Reading the interface between a nanobody and Protocadherin Fat 4

The target is a cadherin domain of human Protocadherin Fat 4: LKSKYFTPVTKNVKVGTKLIRVTAIDDKDFGLNSEVEYFISNDNHLGKFKLDNDTGWISVASSLISDLNQNFFITVTAKDKGNPPLSSQATVHITVTEENYHTPEF

The starting binder is a nanobody: QWQLVESGGGLVQAGGSLRLSCTASGFKNDPFMMGWYRQTAGNEREWVAFILVNGYSEYADSVKGRFTISRDNAKNTVYLQMNSLKPEDTAVYYCAAYKQRGGFVKGDEPAYWGQGTPVTVSS

The site spans target strands bearing Lys4, Phe6, Pro8, Phe73 and His93, and a loop from Glu99 to Phe106. All structures and outcomes here are computed, not measured.

Numbering is sequential along each chain, and residues belong to the binder unless assigned to the target. Each step mutates the reference, the best design so far.

1. Lys28 forms a salt bridge with target Glu105, Asp30 grazes target Tyr101, and Tyr56 rests on target Phe6, Phe73 and His93. Is it true that p.Lys28Asn, p.Asp30Tyr and p.Tyr56Thr together strengthen binding? No, predicted binding weakens. No reliable pose emerges, though losing an aromatic ring against an aromatic patch may contribute.

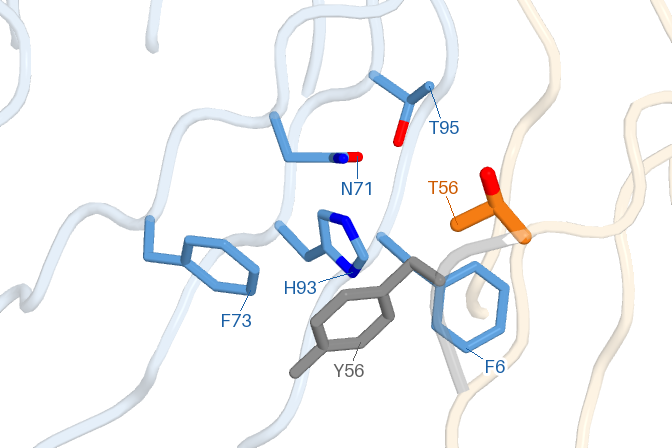
The p.Tyr56Thr site is shown with target Phe6, Phe73 and His93, with the old side chain gray, the new orange and target residues blue. Each close-up shows one of several predicted models, with close polar atoms joined by dashes; the text counts only contacts that most of the models share.

2. Lys28 pairs with target Glu105, Leu52 skims target Phe6, His93 and Thr95, and Asn54 hydrogen-bonds to target Asn69 and Asn71. Do p.Lys28Arg, p.Leu52Phe and p.Asn54His make a stronger or weaker binder? Weaker, by prediction. The pose is uncertain; larger rings may crowd CDR2.

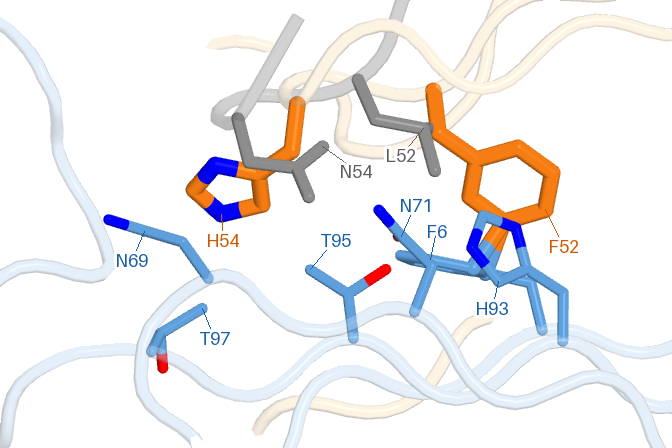
Mutations p.Asn54His and p.Leu52Phe appear with target Phe6, Asn69, Asn71 and His93.

3. Asp30, in CDR1, only brushes target Tyr101. What should we expect from p.Asp30Pro alone? Much better predicted binding, making this the reference. Pro30 forms a backbone hydrogen bond to target Tyr101. Elsewhere, Phe32 gains target Phe6 and Trp47 and Phe50 reach target Leu1, while contacts with target Pro104 and Phe104's hydrogen bond are lost. Replacing aspartate probably lets the loop settle more favorably.

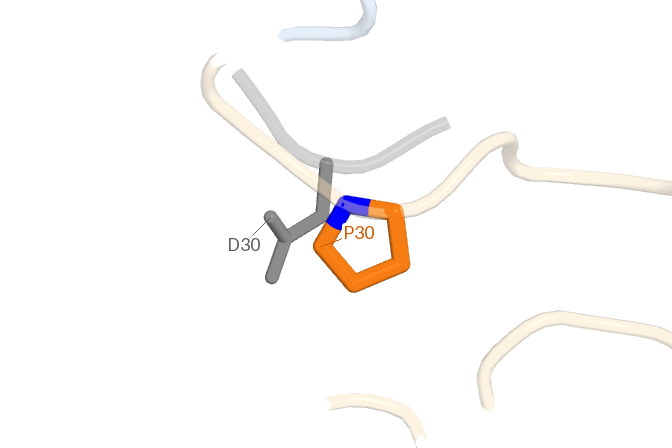
The p.Asp30Pro site is shown close up.

4. Tyr112, in CDR3, lies against target Phe106. What does p.Tyr112Pro do to affinity? It sharply lowers predicted affinity, leaving no dependable pose. Proline removes the ring and the backbone amide hydrogen, plausibly disturbing both packing and CDR3's shape.

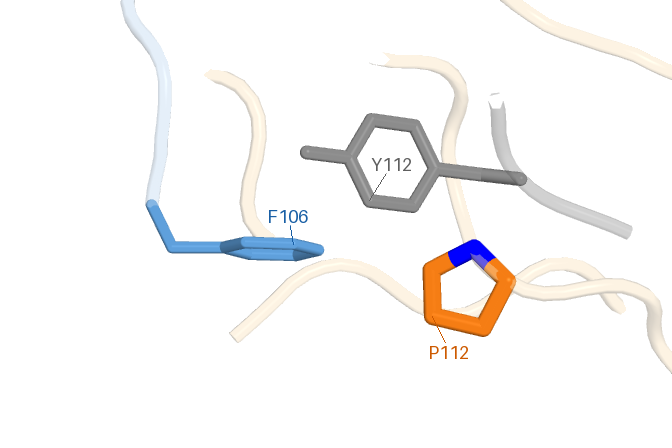
The p.Tyr112Pro variant is overlaid on the reference pose beside target Phe106.

5. Lys99 has no steady partner, Gly107 bonds backbone to backbone with target Lys4, and Tyr112 meets target Phe106. Do p.Lys99Asn, p.Gly107Leu and p.Tyr112Phe strengthen binding? No, modelled binding weakens. Phe112 keeps its contact and Asn99 grazes target Pro104, but Leu107 loses the hydrogen bond. That loss, with reduced packing against target Leu1, may be responsible.

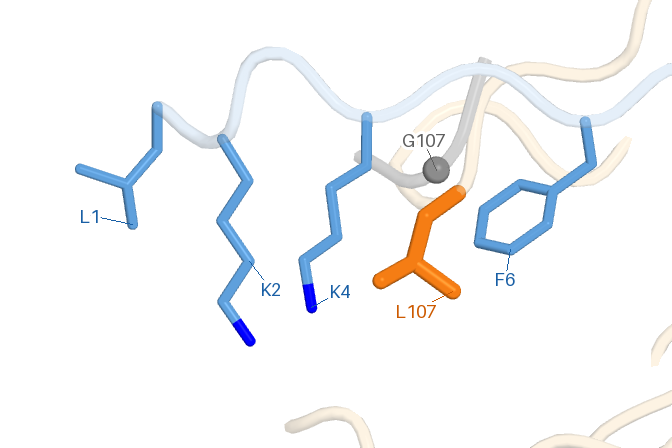
Mutation p.Gly107Leu appears with target Leu1, Lys2, Lys4 and Phe6.

6. Pro30's backbone bonds to target Tyr101. Is the p.Pro30Phe variant stronger or weaker? It is predicted to be weaker. Phe30 merely brushes that tyrosine, and the packing gained in step 3 disappears. Hydrophobic bulk apparently cannot substitute for a well-placed backbone.

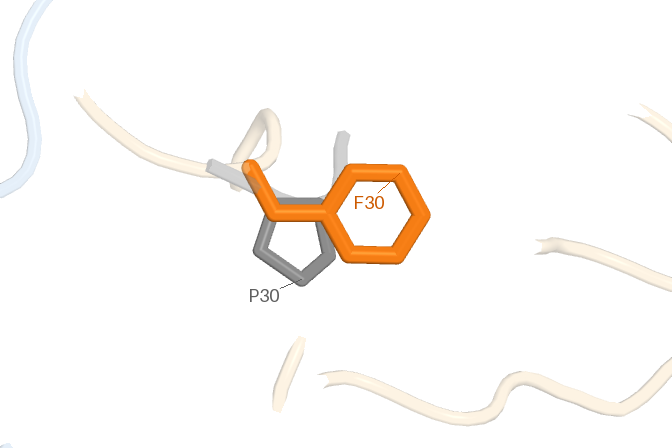
The p.Pro30Phe site is shown close up.

7. Met33, Val53 and Gln100 touch target Phe6, Tyr101 and Pro8, respectively. How should p.Met33Lys, p.Val53Ile and p.Gln100Leu fare together? Binding is expected to be greatly impaired. No trustworthy pose separates their effects, but placing a charge against target Phe6 is a plausible cost.

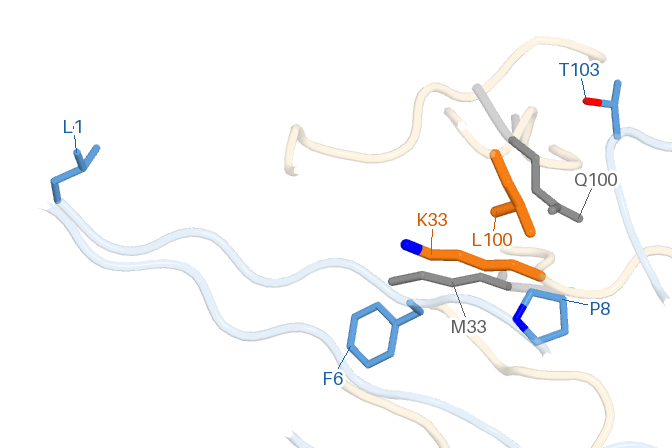
Mutations p.Gln100Leu and p.Met33Lys appear with target Phe6, Pro8 and Thr103.

8. Glu58 forms a salt bridge with target Lys4, Gly107 bonds to that lysine's backbone, and Lys99 lacks a stable contact. What do p.Glu58Lys, p.Lys99Val and p.Gly107Ser do to affinity? Computed affinity falls steeply. Ser107 keeps the bond and adds target Phe6, while neither Lys58 nor Val99 engages. The charge reversal probably turns attraction into repulsion.

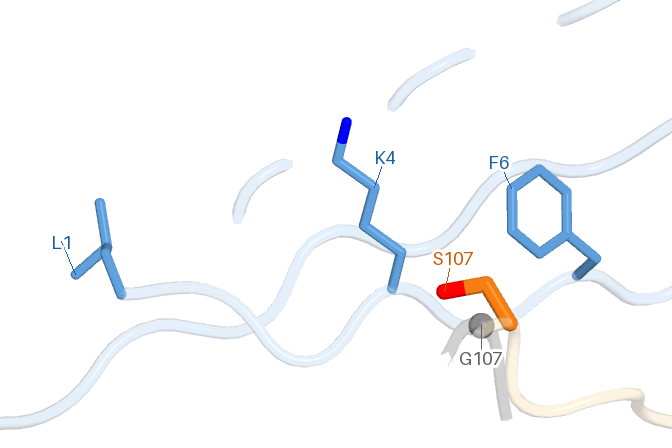
Mutation p.Gly107Ser appears with target Leu1, Lys4 and Phe6.

9. Asn29 grazes target His102, while Gln100 and Lys106 lean on target Pro8 and Tyr5, respectively. Is it true that p.Asn29Tyr, p.Gln100Leu and p.Lys106Leu strengthen binding? No, predicted binding is essentially unchanged, and the reference stays. Tyr29 meets target Glu99 and Tyr101, Leu100 adds target Tyr101, and Leu106 adds target Lys2. Packing lost at target Leu1 and Phe106 may offset these gains.

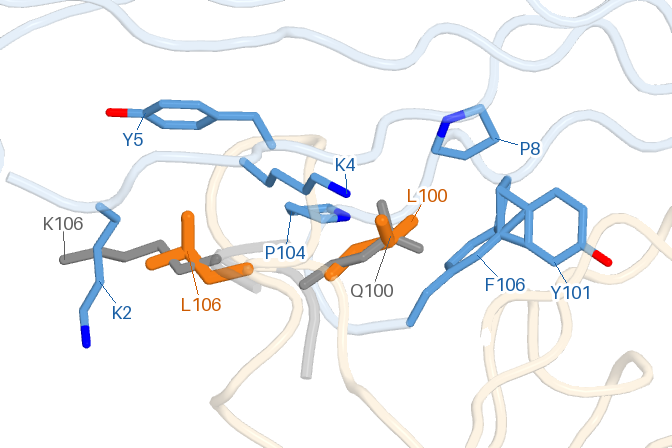
Mutations p.Gln100Leu and p.Lys106Leu appear with target Lys2, Tyr5, Pro8 and Tyr101.

10. Met33, in CDR1, sits against target Phe6. Does p.Met33Arg make a stronger or weaker binder? Far weaker in the prediction, with no settled pose. Alongside step 7, this suggests that the spot suits a nonpolar side chain and tolerates positive charge poorly.

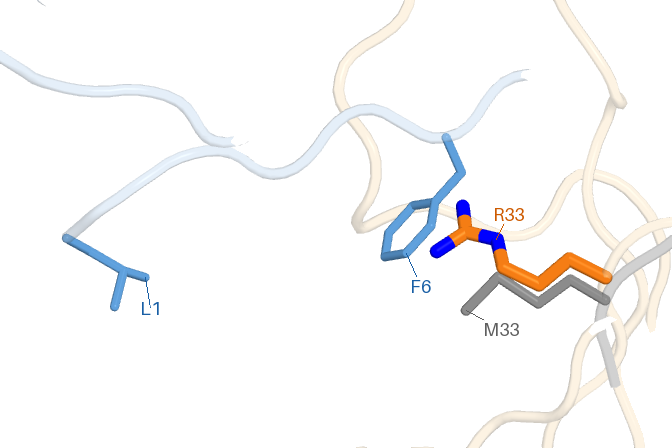
Mutation p.Met33Arg appears with target Leu1 and Phe6.

11. Phe32 nestles among target Phe6, Thr7, Pro8, Thr95 and Tyr101. What is the likely result of p.Phe32Asn? Severely impaired predicted binding, without a reliable pose. A small polar amide presumably cannot fill the space between the target's strands and loop as the ring does.

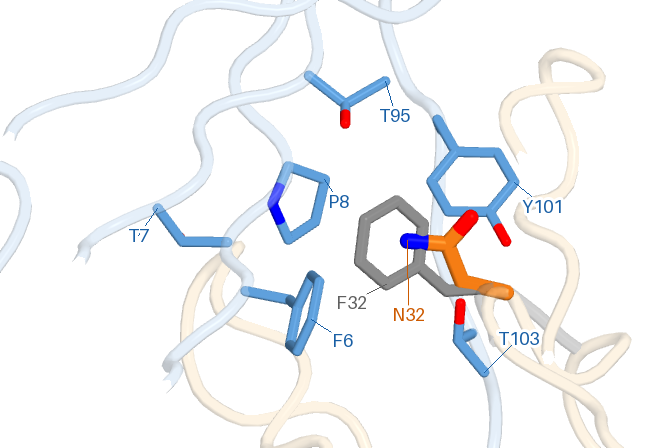
The p.Phe32Asn variant is overlaid on the reference pose near target Phe6, Pro8 and Tyr101.

12. Lys28 now lacks a steady partner, Asn29 skims target His102, and Gln100 touches target Pro8. How do p.Lys28Thr, p.Asn29Arg and p.Gln100Leu affect affinity? They raise predicted affinity, and all three enter the reference. Thr28 meets target Phe106, and Leu100 covers target Pro8, Tyr101 and His102. Arg29 forms a salt bridge with target Glu105 and hydrogen-bonds to the target backbone at Asn100, Tyr101 and Thr103. Arginine's branched, charged tip seems well suited to this acidic loop, although its contribution is not isolated.

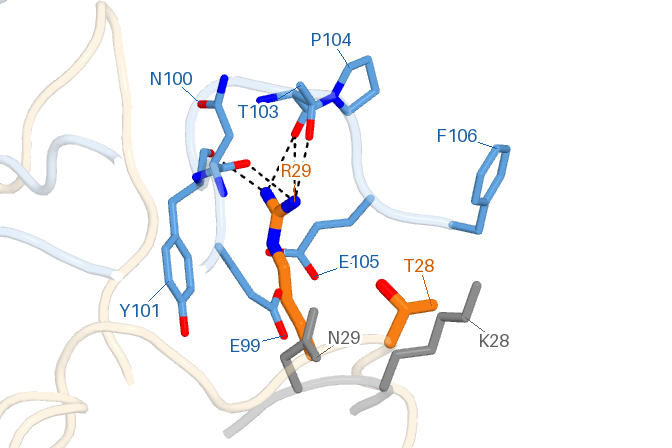
Mutations p.Asn29Arg and p.Lys28Thr appear with target Tyr101, Thr103, Glu105 and Phe106.

13. Gly26 makes no lasting contact, Thr28 touches target Phe106, and Phe50 covers target Leu1 and Phe6. Do p.Gly26His, p.Thr28Leu and p.Phe50Gln strengthen binding? No, computed binding weakens. His26 stays unengaged and Leu28 gains a backbone bond with target Glu105, but Gln50 hardly reaches target Phe6. The lost aromatic packing may outweigh the gain.

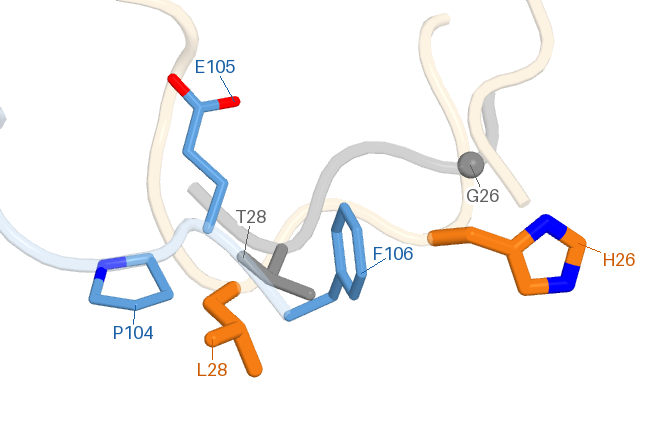
Mutations p.Thr28Leu and p.Gly26His appear with target Pro104, Glu105 and Phe106.

14. Phe32 still contacts target Phe6, Thr7, Pro8, Thr95 and Tyr101. Is the p.Phe32Trp variant stronger or weaker? Weaker, as modelled. Trp32 loses target Thr95, and Leu52 slips off target Phe6. With asparagine also disfavored, the space seems sized for phenylalanine.

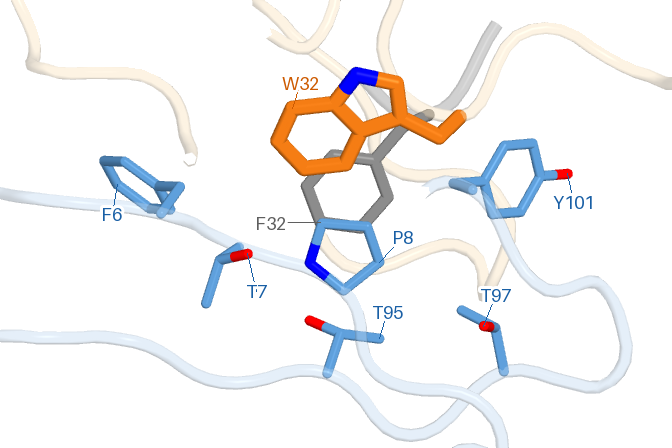
Mutation p.Phe32Trp appears with target Phe6, Pro8, Thr95 and Tyr101.

15. Arg29 bonds along the target loop, Val53 touches target Tyr101, and Tyr56 lies on target Asn71, Phe73 and His93. What should follow from p.Arg29Lys, p.Val53Arg and p.Tyr56Ser? A large drop in predicted binding. No credible pose explains it, but lysine offers fewer hydrogen-bond donors, arginine adds bulk and charge, and serine lacks a ring.

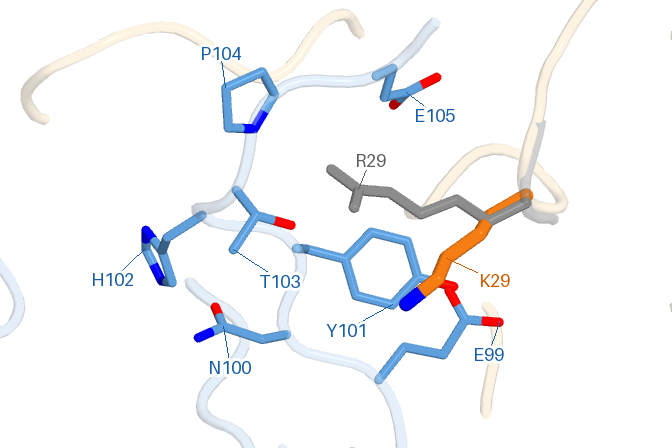
Mutation p.Arg29Lys is overlaid on the reference pose beside target Glu99 through Glu105.

16. Pro30 bonds to target Tyr101, while Glu58 and Gly107 both hold target Lys4. What do p.Pro30Arg, p.Glu58Asp and p.Gly107Asp do to affinity? Predicted affinity holds steady, so the reference stays. Arg30 keeps the backbone bond, suggesting that proline is not essential. Asp58 barely reaches target Lys4, and Asp107 trades its bond for packing against target Phe6; added negative charge near the lysine may compensate.

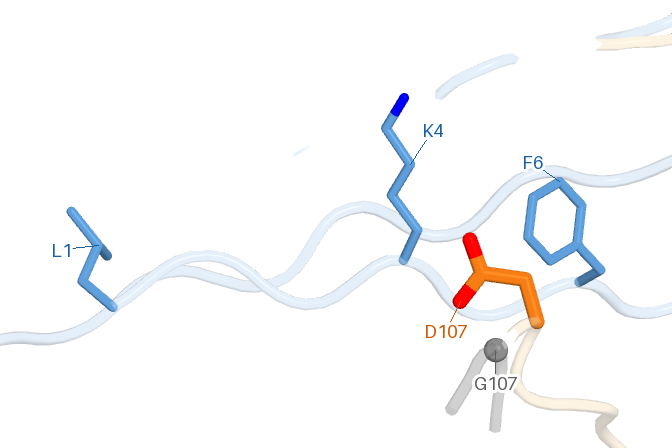
Mutation p.Gly107Asp appears with target Leu1, Lys4 and Phe6.

The best design overall comes from step 12 and carries p.Lys28Thr, p.Asn29Arg, p.Asp30Pro and p.Gln100Leu: QWQLVESGGGLVQAGGSLRLSCTASGFTRPPFMMGWYRQTAGNEREWVAFILVNGYSEYADSVKGRFTISRDNAKNTVYLQMNSLKPEDTAVYYCAAYKLRGGFVKGDEPAYWGQGTPVTVSS

Its predicted binding is far better than the starting design's, and its interface is modelled with moderate confidence.

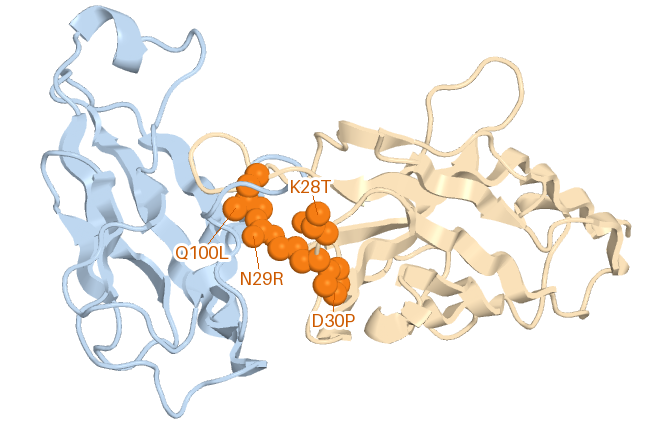
The final complex shows the target in pale blue and the binder in pale orange, with side chains that differ from the start as orange spheres.

For this target, the predictions favor a nonpolar surface around target Phe6 and Pro8. Single mutations support Phe32 and Met33 there, and Tyr112 over proline in CDR3. At position 30, they favor a residue whose backbone bonds to target Tyr101, as proline's does; arginine also keeps that bond. Combined mutations suggest, less firmly, aromatic rings at 50 and 56, an acidic residue at 58 facing target Lys4, and Arg29 with Thr28 and Leu100 along the target loop. The predictions argue against aspartate or phenylalanine at 30, a small polar residue or larger ring at 32, and positive charge at 33 or, probably, 58.